User: A loop methionine, close to a helix and a strand, marks the site on this target, a class I SAM-dependent methyltransferase from Eubacteriaceae.

Target: MNHCQSTKEYFNSIANKWDTMCHHDSEKISAILTLANIKKDSRVLDIATGTGVLIPHLLKTEPTEVKAIDLSELMIAQAQKNHDDNQVRFQVANFYEFDQTGFDFAIAYSAYPHFWDKEGFVRHLAESLNSQGRFMIAHSESKETINGRHSGDQVRKVSASLKDAMTESNYFKAAFDIDILVDTDEMYIISGKKK

Starting minibinder: MKLETAEDVEEAMRFLEFLLKMGPKGPKLKKFRENAKMSKSEVIKEAKKVIEIVEKDPSKYTDSQLKQAKVLKAVVKKKEQ

Predicted starting complex, target first:
């Protein structure tokens, strides 16, 4: 079983419980997206959308489209139950095989540790974005909290440990000018603009 | 904080709003921007200054930027309570 299949199976197994297991800090998410600076009429890519926690916040930026993808069929099914807006397009997709382009902003919220091939992730991220497009990876928790949670038996097989944001940002610098680094006991964010 | 253009002002408003929304835990943002060391009261003071700049000459700003100033103003009032 390859890593992609293991990741899909793990998140499918918890999809029906995800919304009740997770306590989403709406104010932190709002602050993160304030910092993201998503322009009105942007095409936005929500990578690993899960059950769509970002969707209401992304829609407040008045995009032309939110494309929300996740590897897990059951996560997408739940996201579709949670969100009924004609600007949002859901797709079950492996981001490493995702070939759509023309996005102005791409975000992976609470998902980046599950992308083991960091160089591949950065390459696909850059390819999906228009010239001057921006990316963000973001978490509403510290790297220590995230890494501690991902040390459990099941999740350890599908996640990698986060390094400090400065060091981790080095994966992105070939394709992006990094202008936001947040690495605190409250949040973990790396963001930048395509070169 | 540079406030020469409408874009500078927009960027400042976005950053100040972010710092206010982080609440008591926000001041721990050490390496983010040179203004990340500001106390809560300093952020509120700077936010009010930027809001006044926008309100003094609204014709310099897009509808989106004017809306952002109103959001920032509401956030400031909430954090002062």
């Amino acid at each position: 079983m390859n890593h992609c299949q293991s990741t899909k199976e793990y998140f499918n197994s918890i999809a029906n419980k995800w919304d009740t297991m997770c306590h989403h800090d709406s104010e932190k998410i709002s602050a993160i997206l304030t910092l993201a600076n998503i322009k009105k009429d942007s095409r936005v890519l929500d990578i690993a959308t899960g059950t769509g926690v970002l969707i209401p916040h992304l829609l407040k930026t008045e995009p032309t489209e939110v494309k929300a993808i996740d590897l897990s069929e059951l996560m997408i099914a739940q996201a579709q139950k949670n969100h009924d807006d004609n600007q949002v397009r859901f797709q079950v997709a492996n981001f490493y095989e995702f070939d759509q382009t023309g996005f102005d902003f791409a975000i992976a919220y609470s998902a980046y540790p599950h992308f083991w091939d960091k160089e591949g992730f950065v390459r696909h991220l850059a390819e999906s974005l228009n010239s001057q497009g921006r990316f963000m990876i973001a978490h509403s928790e510290s790297k220590e909290t995230i890494n501690g949670r991902h040390s459990g038996d099941q999740v350890r097989k599908v996640s990698a440990s986060l390094k400090d944001a400065m060091t981790e940002s080095n994966y992105f610098k070939a394709a992006f000018d990094i202008d936001i680094l947040v690495d605190t006991d409250e949040m973990y964010i790396i963001s930048g603009k395509k070169k | 904080m540079k406030l020469e253009t409408a874009e500078d002002v927009e960027e400042a408003m976005r950053f100040l709003e972010f710092l206010l929304k982080m609440g008591p835990k926000g001041p721990k943002l050490k390496k983010f921007r040179e203004n990340a060391k500001m106390s809560k009261s300093e952020v509120i003071k700077e936010a009010k200054k930027v809001i006044e700049i926008v309100e003094k000459d609204p014709s310099k700003y897009t509808d989106s930027q004017l809306k952002q100033a109103k959001v920032l103003k509401a956030v400031v009032k909430k954090k002062e309570q």

How do they fit together?

Advisor: The structures and the direction of each binding change are computed, with no measurement to confirm them. Phe18 and Met22, on the binder's first helix, rest against that methionine, Met187, and target Ala31. The same binder helix meets target Thr34, Leu35, Asn37 and Lys39, while binder Leu29 reaches Val182 on the target's strand. Each candidate is built on and compared with the baseline, the best design so far.

User: Is binding better after K67H, or not?

Advisor: Not better; it is predicted to be about unchanged. Lys67, on the binder's fourth helix, forms a salt bridge with target Glu62, whereas histidine finds no lasting partner. Hydrogen bonds from binder Glu17 to target Thr34 and binder Lys21 to target Ser30 also disappear. These polar contacts seem to add little here, and the baseline stays.

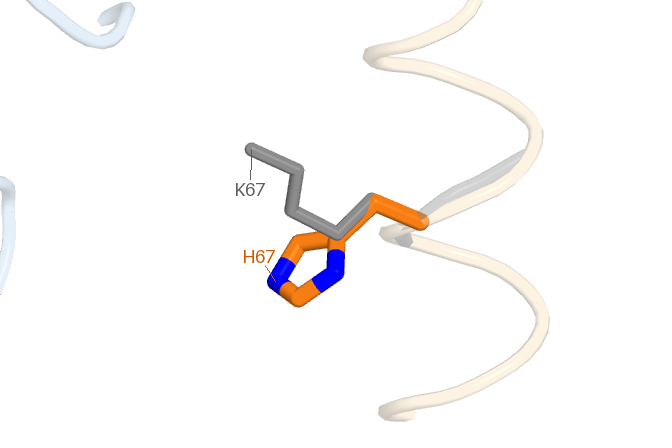
K67H with the old binder laid onto the new pose, the old side chain gray and the new orange; target residues, blue in close-ups, are too distant to appear. Here and below, any dashes link polar atoms that lie close in one sampled model; the discussion ignores those that don't recur across predictions.

User: Gain, loss or no change from E10D/R14H?

Advisor: A large predicted gain. On the binder's first helix, Asp10 keeps the salt bridge to target Lys39 and adds a hydrogen bond to Asn37. His14, like arginine, touches target Thr34 and hydrogen-bonds to Asn37. It gives up target Leu35 but no longer holds a positive charge near Lys39, which may relieve repulsion. This candidate cannot divide the credit, and both substitutions enter the baseline.

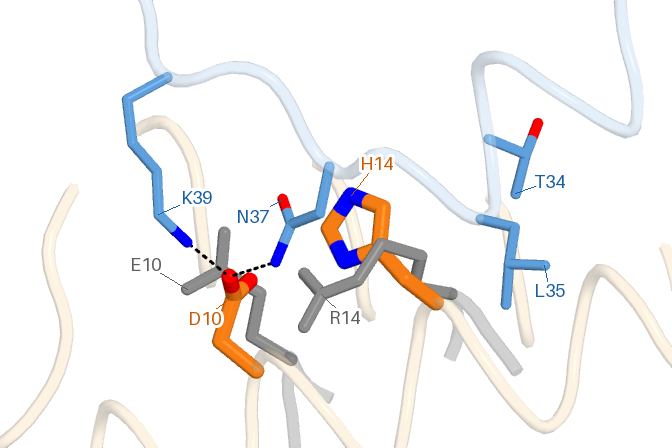
E10D/R14H with target Thr34, Leu35, Asn37 and Lys39.

User: Tell me whether M22R/K28T leaves binding better or worse than the baseline.

Advisor: Far worse, by prediction. Binder Met22 lies against target Ala31 and Met187, and Lys28 on the binder's strand grazes target Leu181. The candidate cannot be placed reliably, so its contacts are unknown. A charge on that nonpolar patch is a plausible cause, though threonine may contribute. Neither is kept.

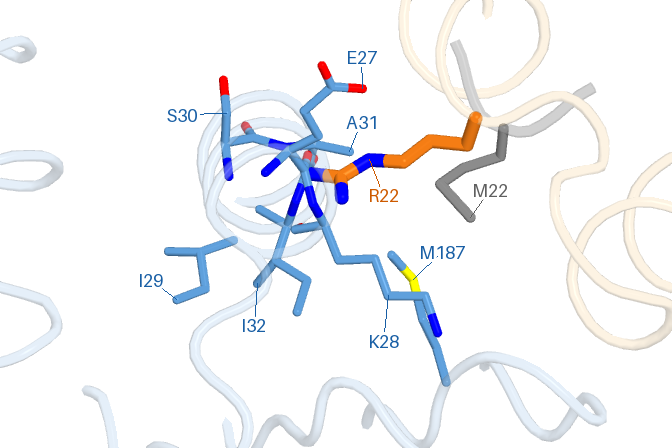
M22R laid onto the earlier design's pose, with target Glu27, Lys28, Ile29, Ser30, Ala31, Ile32 and Met187.

User: Is binding better after F18L, or not?

Advisor: Not. It is predicted to be far worse. The binder's Phe18 ring spans target Ala31, Leu35 and Met187, and with leucine no dependable binding arrangement emerges. Leucine is also hydrophobic, so the ring's size and flat shape probably matter. Phe18 stays.

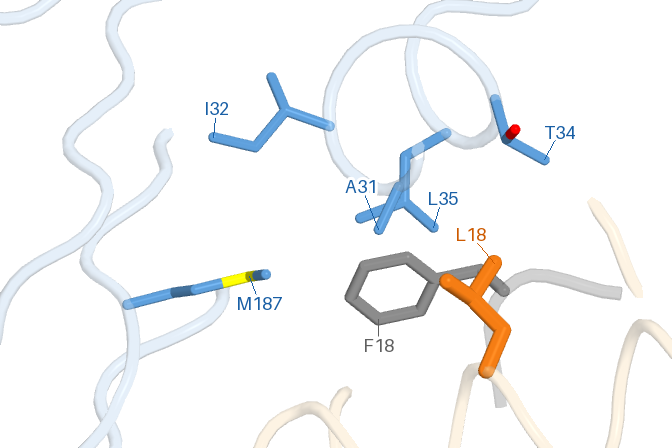
F18L with target Ala31, Ile32, Thr34, Leu35 and Met187.

User: Gain, loss or no change from P27V?

Advisor: A large computed gain. Either residue at this position on the binder's strand contacts target Val182, but the surroundings change. Binder Gly26 gains a backbone hydrogen bond with target Asp183, Phe15 reaches target Leu35, and Phe18 reaches target Val182, although binder Lys21 loses its bond to target Thr34. Proline constrains the backbone while valine favors an extended strand, which may let both strand and helix settle closer. Val27 joins the baseline.

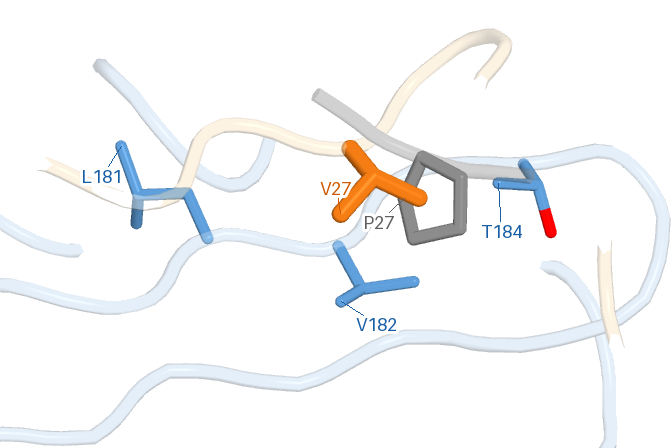
P27V with target Leu181, Val182 and Thr184.

User: Does H14R leave binding better or worse than the baseline?

Advisor: Worse, in the prediction. Arginine keeps histidine's contacts with target Thr34 and Asn37, but binder Asp10 and Glu17 lose their hydrogen bonds to Asn37 and Thr34, respectively. The longer, charged side chain seems to disturb its neighbors. Histidine therefore appears to help in its own right, and it stays.

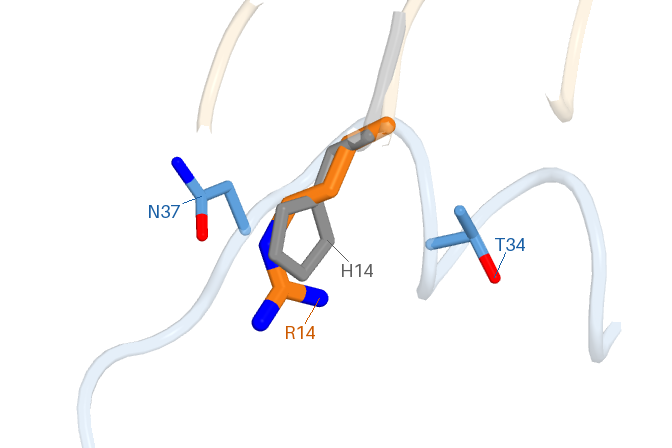
H14R with target Thr34 and Asn37.

User: Is binding better after E7D/H14Y, or not?

Advisor: Not. It is expected to be worse. On the binder's first helix, Glu7 forms a salt bridge with target Lys39 that the shorter aspartate loses. Tyr14 still touches target Thr34 and Asn37 but lacks histidine's hydrogen bond to Asn37. Either loss could matter, and neither substitution is kept.

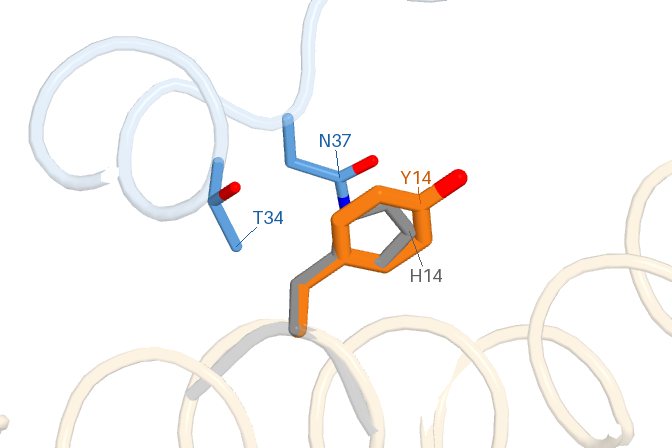
H14Y with target Thr34 and Asn37.

User: Gain, loss or no change from K28M?

Advisor: Essentially no predicted change. The binder's side chain trades contact with target Met166 for Leu181, while its backbone hydrogen bond to Leu181 persists. Strand pairing uses main-chain atoms, which may explain the tolerance. The baseline keeps Lys28.

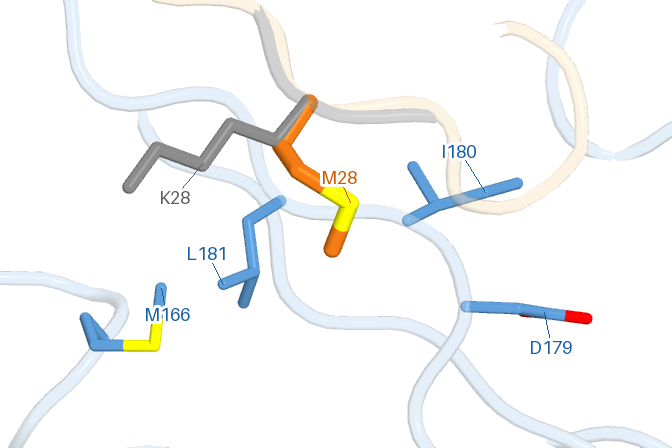
K28M with target Met166, Asp179, Ile180 and Leu181.

User: Tell me whether L29M leaves binding better or worse.

Advisor: Neither; modelled binding looks about equal. Both side chains reach from the binder's strand to target Ile180, although binder Phe15 loses touch with target Leu35. Either hydrophobic residue seems adequate, and Leu29 remains.

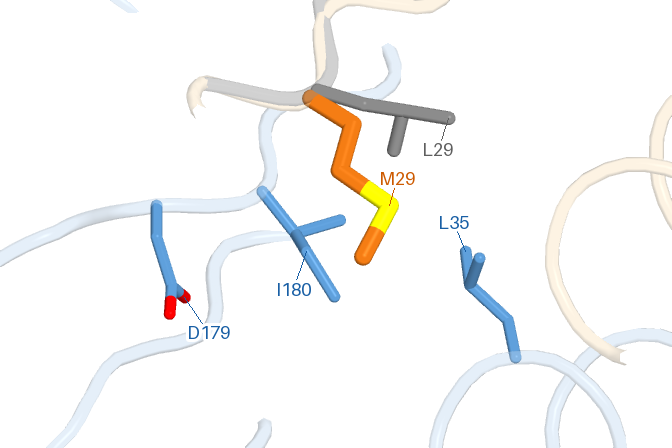
L29M with target Leu35, Asp179 and Ile180.

User: Is binding better after G26V, or not?

Advisor: Not. The prediction is far worse. Gly26, in the loop before the binder's strand, makes a backbone hydrogen bond with target Asp183; valine only brushes Asp183 and Thr184. Binder Phe15 also leaves target Leu35, and new contacts from binder Lys21, Met22 and Lys25 do not compensate. Glycine probably permits a bend or close approach that a branched side chain obstructs, and it stays.

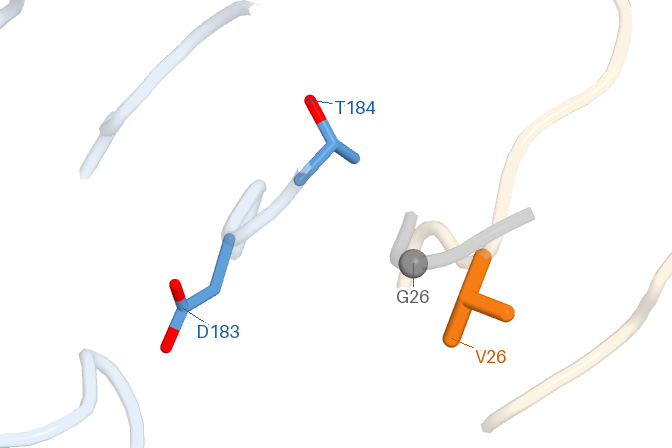
G26V with target Asp183 and Thr184.

User: Gain, loss or no change from N35L?

Advisor: A predicted gain. Position 35 lies on the binder's second helix, where neither residue holds a contact with the target, so contacts do not explain the result. Leucine might stabilize the binder's own fold. It enters the baseline.

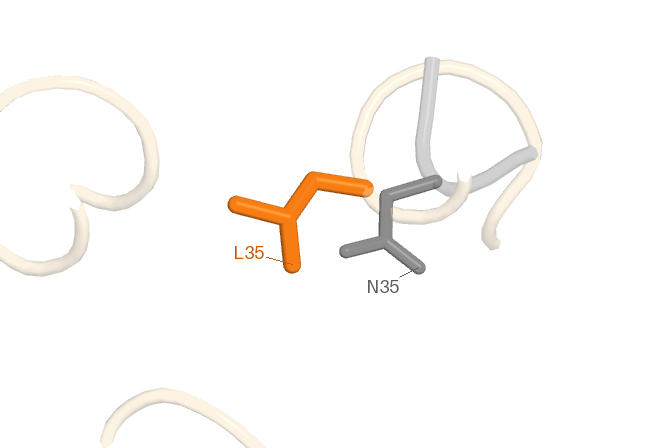
N35L, with no target residue near enough to draw.

User: Does E7D alone leave binding better or worse?

Advisor: Neither; computed binding is about equal. Binder Glu7's salt bridge to target Lys39 disappears, and aspartate makes no lasting replacement. That bridge looks dispensable, pointing to tyrosine as the likelier cause of the E7D/H14Y loss. The baseline retains Glu7.

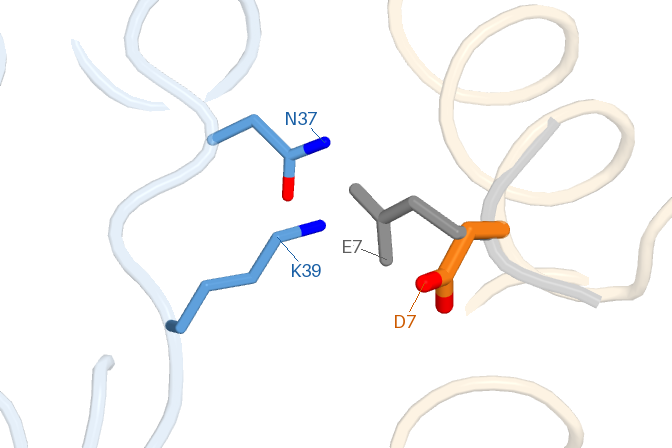
E7D with target Asn37 and Lys39.

User: Is binding better after K30R, or not?

Advisor: Not better; the prediction is about the same. In the loop after the binder's strand, both residues lie against target Asp179 and pair with its backbone. Arginine adds a hydrogen bond to the backbone of target Ile178 without evident benefit, perhaps because water competes for such bonds. Lys30 stays.

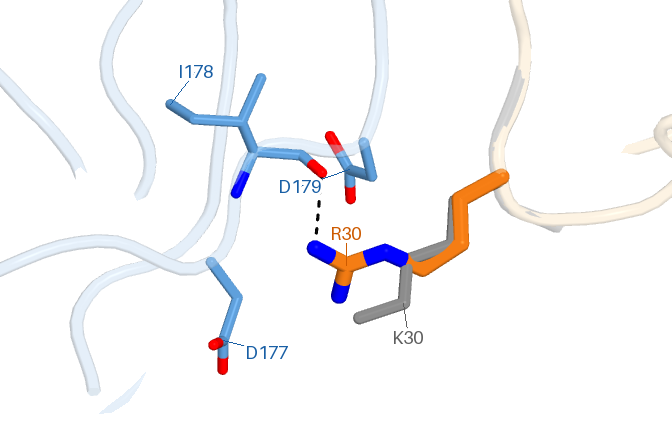
K30R with target Asp177, Ile178 and Asp179.

User: Gain, loss or no change from M22L/G26I?

Advisor: A large predicted loss. Binder Met22 touches target Ala31, Glu186 and Met187, while leucine keeps only Met187. Ile26 loses the backbone bond to target Asp183 and merely skims Val182, and binder Asp10 loses its bond to target Asn37. The result echoes G26V, but leucine's share is unknown. Both are dropped.

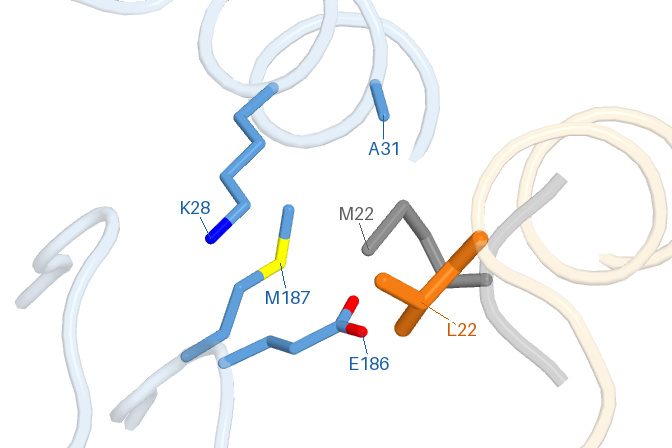
M22L with target Lys28, Ala31, Glu186 and Met187.

User: Tell me whether V27R leaves binding better or worse.

Advisor: Far worse, as modelled. Valine rests on target Val182, whereas arginine hardly reaches Thr184. Binder Gly26 loses its bond with target Asp183, and binder Lys28 leaves target Met166. A long, charged residue apparently unsettles a strand that compact valine seats well. Val27 remains.

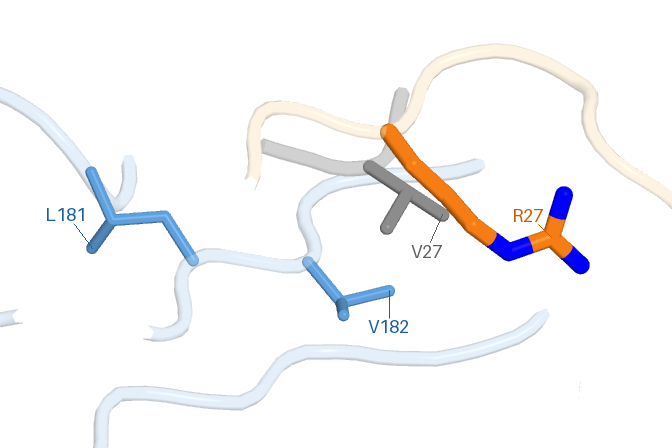
V27R with target Leu181 and Val182.

User: Is binding better after K49E, or not?

Advisor: Not better; it is expected to stay about level. Neither residue at this spot on the binder's third helix engages the target consistently, so reversing the charge probably matters little. Lys49 stays.

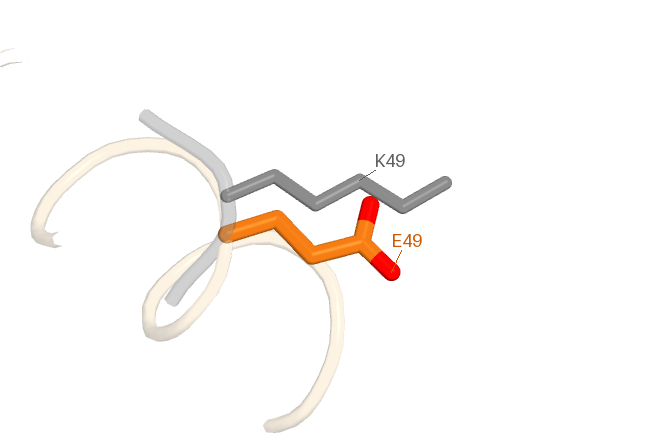
K49E, with no target residue close enough to show.

User: Gain, loss or no change from K25S?

Advisor: A predicted loss. In the binder's loop, both lysine and serine only graze target Thr184, and binder Met22 even gains contact with target Lys28. The contacts do not explain the drop, though lysine might offer longer-range attraction to the target's acidic loop. Lys25 is kept.

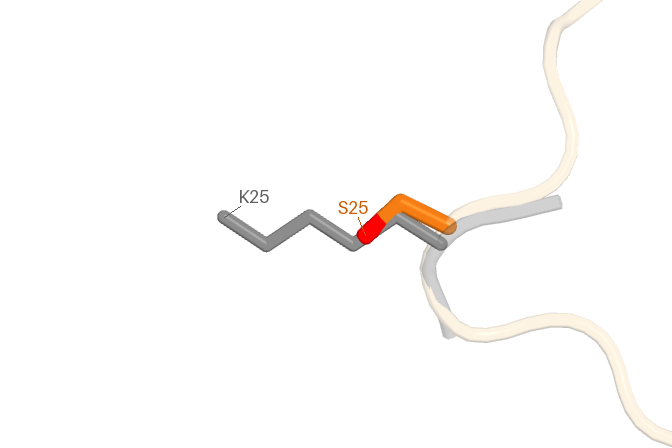
K25S, with no target residue within drawing distance.

User: Which design is best overall?

Advisor: The one carrying E10D/R14H/P27V/N35L, which has a confidently modelled interface and is predicted to bind far better than the start.

Its sequence: MKLETAEDVDEAMHFLEFLLKMGPKGVKLKKFRELAKMSKSEVIKEAKKVIEIVEKDPSKYTDSQLKQAKVLKAVVKKKEQ

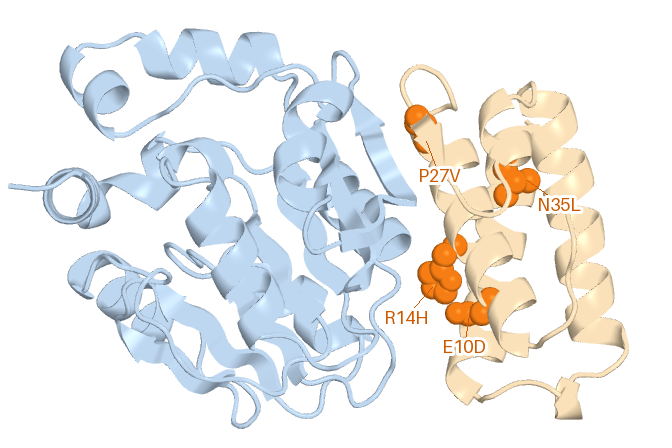
The whole final complex, target pale blue and binder pale orange, with side chains that differ from the start as orange spheres.

User: What does this target want from a binder?

Advisor: The predictions favor a helix and a strand working together. On the binder's helix, aromatic Phe18, flanked by Phe15 and Met22, covers the target's hydrophobic patch around Ala31, Leu35, Val182 and Met187. Beside it, the favored pairing is short, acidic Asp10 with compact His14, both hydrogen-bonding to target Asn37, while binder Glu17 bonds to target Thr34.

Along the strand, the backbones of binder positions 26, 28 and 30 pair with target Asp183, Leu181 and Asp179. The predictions favor glycine at 26 and a small, hydrophobic strand former at 27, with leucine or methionine at 29. They also prefer lysine at binder position 25 and leucine at 35, for reasons the contacts leave open, and tolerate the single substitutions at 7, 28, 30, 49 and 67.

They disfavor leucine at 18, arginine and probably tyrosine at 14, branched residues at 26, and proline or arginine at 27. Replacing Met22 also looks risky, although that evidence comes only from paired substitutions.